# Shaping a minibinder against FabZ

FabZ, or 3-hydroxyacyl-[acyl-carrier-protein] dehydratase, is an enzyme of bacterial fatty acid synthesis.

Target sequence: MDIREIQAALPHRYPMLLVDRVLEVSDDHIVAIKNVTINEPFFNGHFPHYPVMPGVLIMEALAQTAGVLELSKEENKGKLVFYAGMDKVKFKKQVVPGDQLVMTATFIKRRGTIAVVEARAEVDGKLAASGTLTFACGQ

The starting design, a helical minibinder of 67 residues: GSAMERFFADPAFKERFFEVAAIIKRENPGKVTYDDLMGPEMQGKLSPQDRADFQRFYDDYLRRNPQ

The site on the target centres on a nonpolar patch formed by P54, V56, L57 and M59, beside the acidic E60. On one side, the stretch from Y83 to Q94 offers both side chains for packing and backbone groups for hydrogen bonding. On the other lies a loop carrying N44, H46, F47 and Y50.

All structures and binding outcomes here are computed predictions, not measurements. Each step applies one or more swaps to the binder and is compared with the running best from which it is made.

## 1. Position 6

The swap is R to L at position 6, where the arginine only grazes target N44, G45 and P48. Predicted affinity is about the same, and the starting design stays. Leucine rests against target N44 and G45, but this added packing appears to count for little.

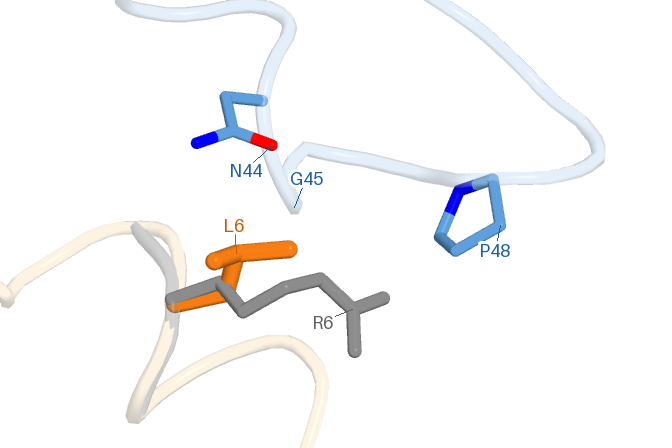
R to L at position 6, with the old side chain gray, the new one orange, and target N44, G45 and P48 blue. The close-ups each come from a single predicted structure, whose polar contacts are dashed; the discussion ignores those that don't recur across predictions.

## 2. Position 3

A to P at position 3 replaces a first-helix residue lying against target G45 and P48. Predicted affinity rises, making this the running best. Proline keeps both contacts, and binder R6 gains a hydrogen bond to target N44. The rigid ring may steady the start of the helix.

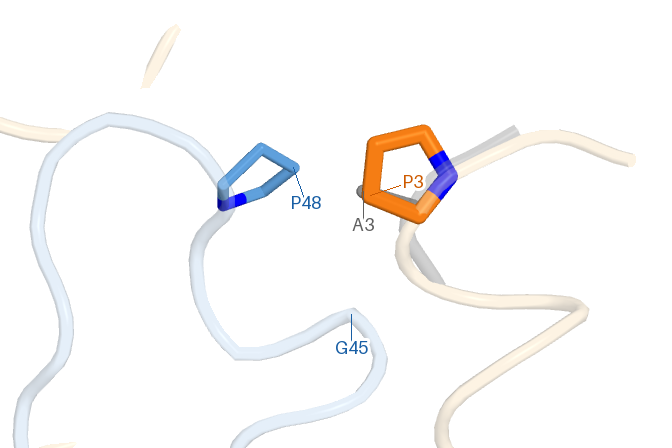
A to P at position 3, beside target G45 and P48.

## 3. Position 41

E to S at position 41 alters a loop residue whose backbone hydrogen-bonds to target Q94. Computed binding holds level, so the swap is not kept. Serine scarcely reaches Q94, which suggests that the bond from this position is dispensable.

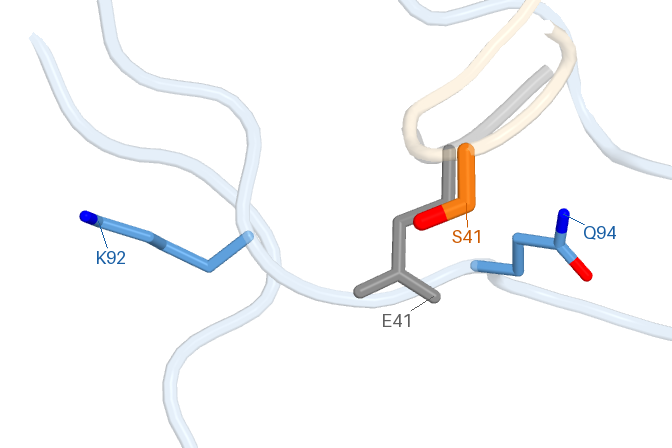
E to S at position 41, near target K92 and Q94.

## 4. Positions 3, 13, 23 and 28

This step combines P to T at position 3, F to W at 13, I to N at 23 and N to Q at 28. On the target, the proline touches G45 and P48, the phenylalanine M16 and L57, and the isoleucine Y83, G85 and M86. The asparagine hydrogen-bonds to the backbone of target M86, K88 and V89.

The design comes out behind in the prediction and is dropped. Tryptophan adds contact with target F42, but binder Q28 has no lasting partner. Glutamine may be too long for those backbone bonds, though the other swaps could also contribute.

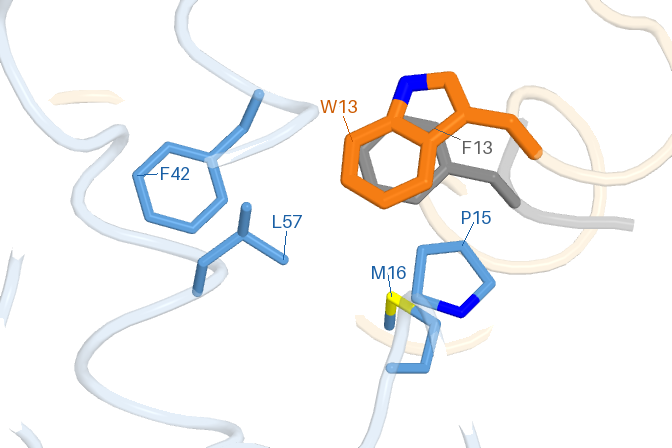
F to W at position 13, among target P15, M16, F42 and L57.

## 5. Positions 38 and 39

M to R at position 38 comes with G to A at 39. The methionine contacts target H46 and F47, while the glycine brushes target M53 and G55. Computed binding goes down, and neither is kept. Arginine retains a backbone hydrogen bond to target H46 and adds one to G55, and alanine meets target V52. Lost aromatic packing and lost bonds to target N44 may outweigh these gains.

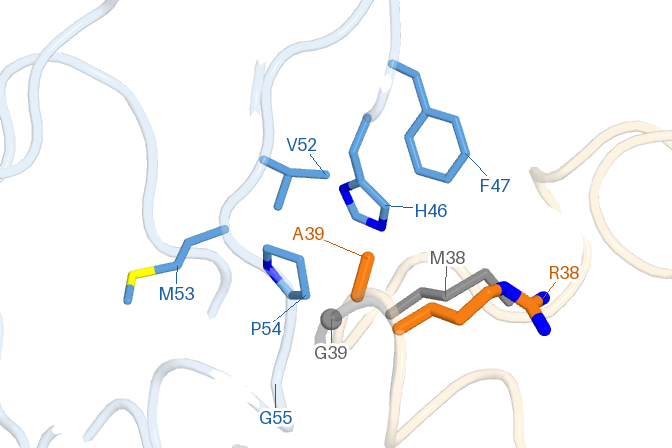
M to R at position 38 and G to A at 39, with target H46, F47, V52 and G55.

## 6. Positions 7, 25, 27 and 41

The swaps are F to I at position 7, K to M at 25, E to G at 27 and E to S at 41. The phenylalanine lies against target F42, G45, H46 and P54, and the lysine has no regular contact. Binder E27 and E41 hydrogen-bond to target M86 and Q94, respectively.

The combination is expected to enhance affinity and becomes the running best. Isoleucine keeps target F42 and H46 and the backbone bond to N44, while the other new residues make little or no contact. Binder I24 gains target V56, though binder P3 leaves its partners. The contacts offer no clear explanation, and no single swap can take the credit.

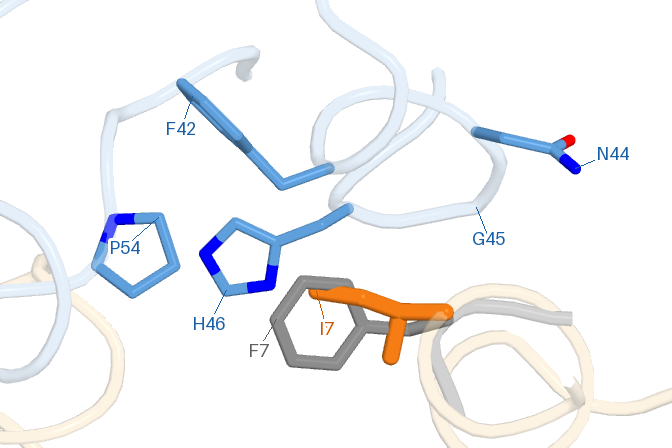
F to I at position 7, with target F42, N44, G45, H46 and P54.

## 7. Positions 20 and 28

V to M at position 20 accompanies N to V at 28. Binder V20 sits against target V56, Y83 and M86, and binder N28 bonds to the target backbone. Predicted affinity falls sharply, leaving the running best unchanged. Methionine additionally reaches target E60, but the new valine disengages. Its side chain cannot form hydrogen bonds, a likely part of the loss.

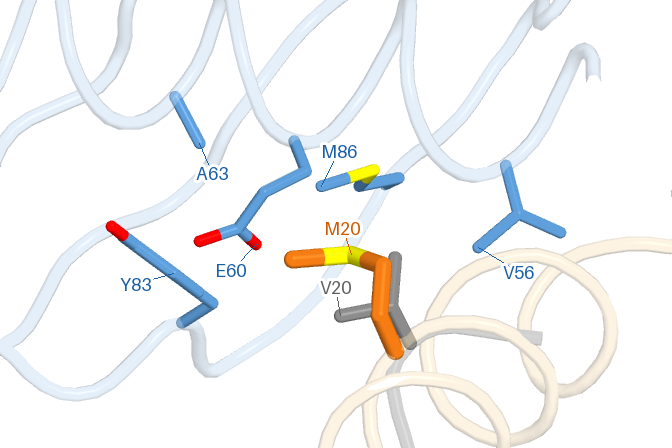
V to M at position 20, among target V56, E60, Y83 and M86.

## 8. Positions 27 and 36

G to L at position 27 is paired with D to E at 36. The glycine skims target M86 and D87, and the aspartate contacts target G55 and F91. Predicted affinity is much lower, and both are discarded. Leucine meets target G85 and M86, and glutamate preserves the aspartate's contacts. Binder R16 loses its hydrogen bond to target Y83, so the cost may be indirect.

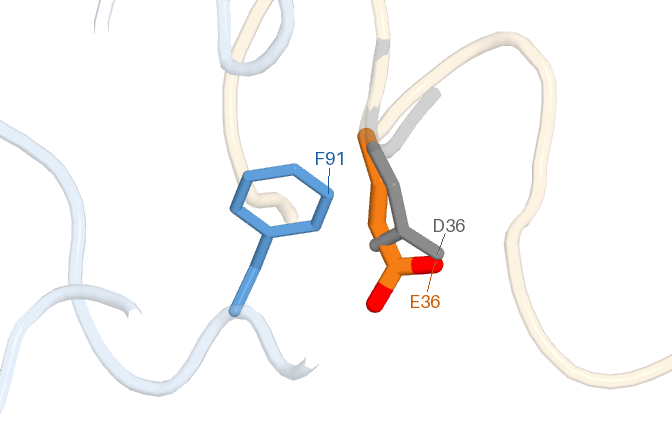
D to E at position 36, beside target F91.

## 9. Positions 20 and 24

V to I at position 20 and I to R at 24 alter the second helix, where the old residues together cover target V56, M59, Y83, M86 and V89. Computed binding goes down steeply, and the running best stands. The binder shifts, with its I20 touching only target E60 and its R24 only target M86 and V89. A charged side chain probably suits this nonpolar patch poorly, although it is not tested alone.

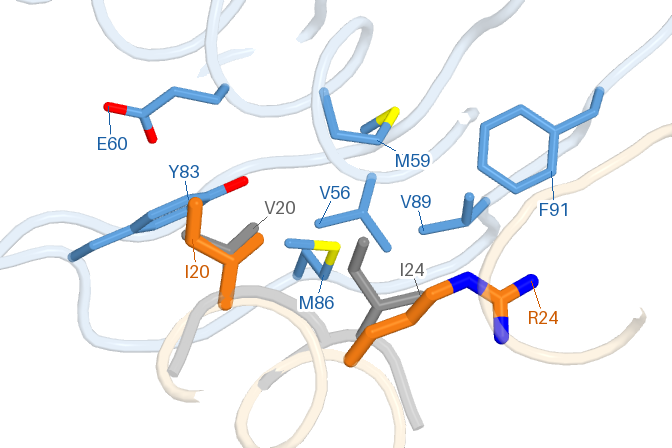
V to I at position 20 and I to R at 24, with target V56, M59, E60, M86 and V89.

## 10. Positions 16, 24, 37 and 40

This step makes R to P at position 16, I to T at 24, L to V at 37 and P to H at 40. The arginine forms a salt bridge with target E60, and the isoleucine covers the nonpolar patch. The leucine's backbone bonds to target G55 and V56, while the old proline grazes target Y50, V52 and Q94.

The variant comes out far behind in the prediction and is dropped. It cannot be placed reliably on the target, so its contacts are unknown. Proline within a helix, a missing charge and smaller nonpolar surfaces are all plausible causes.

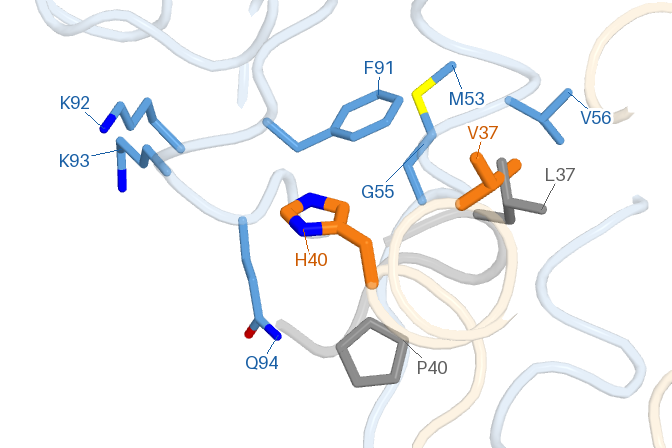
P to H at position 40 and L to V at 37, with target G55, V56, F91 and Q94.

## 11. Positions 6, 10, 23 and 32

The swaps are R to K at position 6, D to N at 10, I to L at 23 and V to I at 32. In order, the old residues touch target N44 and G45; P15, faintly; Y83, G85 and M86; and V89. The set is expected to reduce affinity greatly and is not kept. Lysine loses target G45, leucine loses target G85, and isoleucine trades target V89 for F91. Binder I7 also loses its bond to target N44. Small mismatches in shape may be adding up.

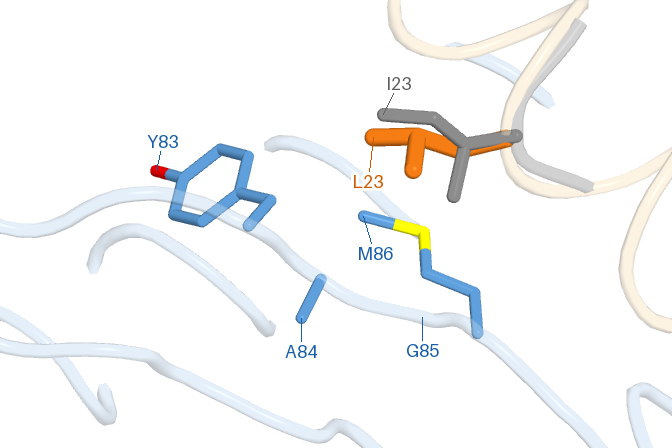
I to L at position 23, along target Y83, A84, G85 and M86.

## 12. Positions 28 and 38

N to M at position 28 and M to F at 38 replace residues that hydrogen-bond to the target backbone around K88 and to target H46, respectively. Predicted affinity falls a long way, and both are set aside. Methionine lies along target D87, K88 and V89, and phenylalanine against target H46 and F47, but neither makes those bonds. Packing alone seems a poor substitute.

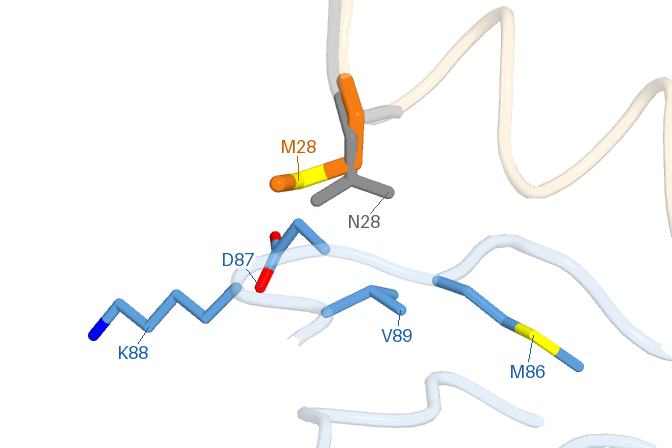
N to M at position 28, with target M86, D87, K88 and V89.

## 13. Position 6

R to S at position 6 shortens a side chain now resting on target N44 and G45. The prediction is essentially unchanged, and arginine stays. Serine touches only N44, suggesting that neither length nor charge matters much here.

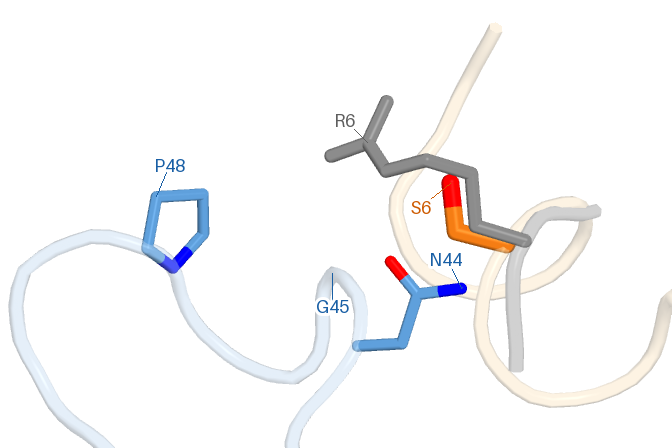
R to S at position 6, near target N44, G45 and P48.

## 14. Positions 40 and 42

P to L at position 40 comes with M to P at 42. In the running best, the proline only skims target Y50, V52 and Q94, and the methionine has no persistent contact. Computed binding goes up, and both swaps are carried forward. Leucine nestles against target F47, Y50 and V52, with a backbone hydrogen bond to Q94, while the new proline meets target K92. Better nonpolar coverage and a reshaped loop may both help.

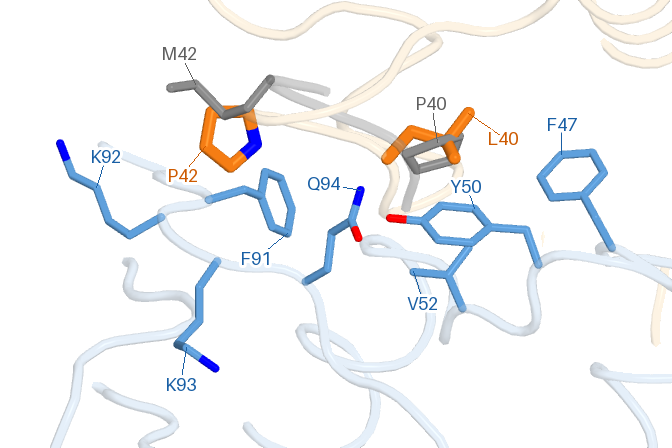
P to L at position 40 and M to P at 42, with target F47, Y50, V52, K92 and Q94.

## 15. Position 6

R to Y at position 6 replaces an arginine that now hydrogen-bonds to target N44 and also touches G45. Predicted affinity barely moves, so the running best stays. Tyrosine leans on N44 without the bond, which therefore seems to contribute little.

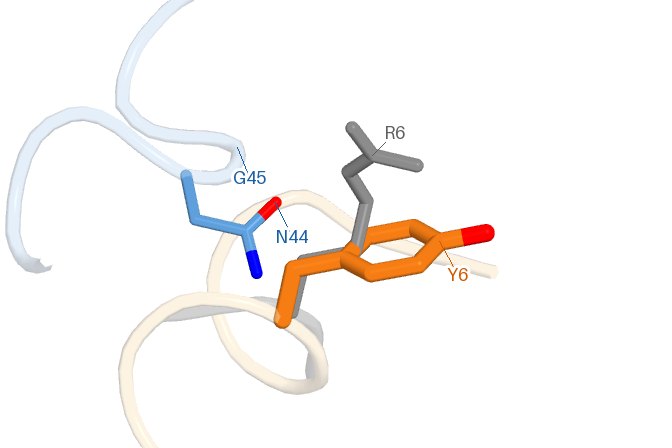
R to Y at position 6, beside target N44 and G45.

## 16. Positions 23, 32, 42 and 43

Here I to L at position 23 joins V to I at 32, P to K at 42 and Q to E at 43. The old residues contact, in order, target Y83, G85 and M86; V89; K92; and Q94. Predicted affinity is far lower, and none is kept. Leucine and isoleucine retain the old partners, but lysine comes away, and glutamate meets target Y50 as binder L40 loses it. A disturbed loop is one possible cause.

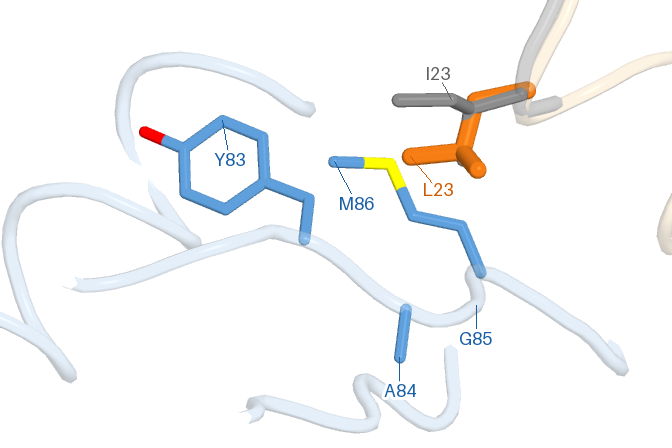
I to L at position 23, beside target Y83, A84, G85 and M86.

## 17. Positions 17 and 44

F to Y at position 17 is paired with G to M at 44. The phenylalanine covers target P54, V56 and L57, while the glycine brushes target Q94. The pair is expected to reduce affinity substantially and is discarded. Tyrosine retains only target V56, and methionine reaches target Y50, which binder L40 loses. The hydroxyl may be costly to bury, or the loop may need glycine's flexibility.

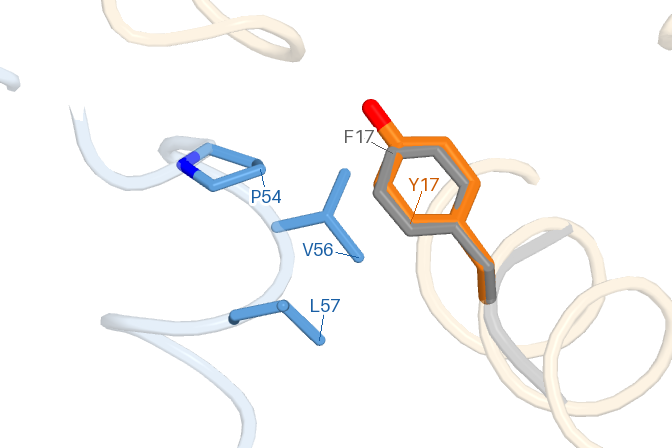
F to Y at position 17, with target P54, V56 and L57.

## 18. Positions 4, 23, 42 and 53

The swaps are M to F at position 4, I to L at 23, P to K at 42 and D to E at 53. The methionine touches target F47, the isoleucine target Y83, G85 and M86, and the proline target K92. The aspartate has no regular partner. Computed binding goes down markedly, and the running best holds. Phenylalanine and glutamate make no lasting contact, leucine keeps only target Y83, and lysine just grazes target Q94. Thinner packing in several places probably contributes.

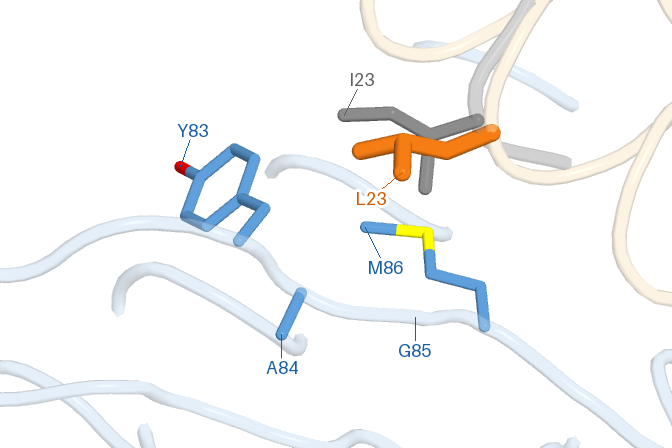
I to L at position 23, near target Y83, A84, G85 and M86.

## The best design

The design from step 14 is the overall best, with predicted affinity far higher than at the start. It carries A to P at position 3, F to I at 7, K to M at 25, E to G at 27, P to L at 40, E to S at 41 and M to P at 42. Its interface is modelled with confidence.

Final sequence: GSPMERIFADPAFKERFFEVAAIIMRGNPGKVTYDDLMGLSPQGKLSPQDRADFQRFYDDYLRRNPQ

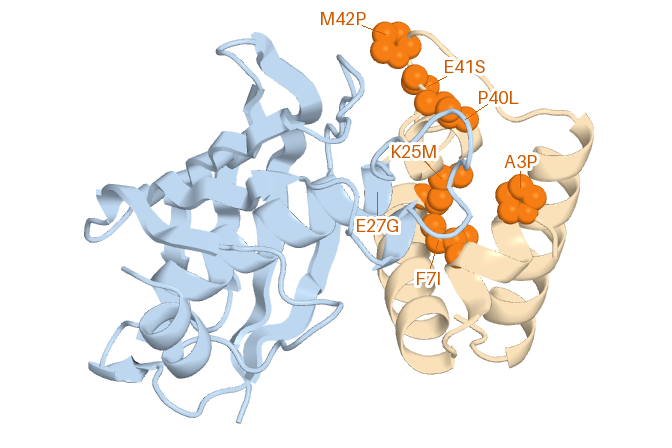
The final complex, with the target pale blue, the binder pale orange, and side chains that differ from the start as orange spheres.

## What FabZ wants from a binder

The predictions favor a nonpolar face on the second helix, with binder F13, F17, V20, I23 and I24 covering the target's central patch and adjoining strand. Polar contacts flank it: binder R16 pairs with target E60 and Y83, and binder N28 bonds to the backbone of target M86, K88 and V89. The backbones of binder I7, L37 and M38 add further hydrogen bonds.

They also favor proline at binder position 3, and leucine at 40 together with proline at 42, the leucine covering target F47, Y50 and V52. Binder position 6 accepts varied side chains, and 41 takes glutamate or serine.

The predictions disfavor designs that replace binder N28, put polar groups at 17 or 24, enlarge 20, or use leucine at 23 or isoleucine at 32. Each of these changes appears only alongside other swaps, so its individual cost remains an inference.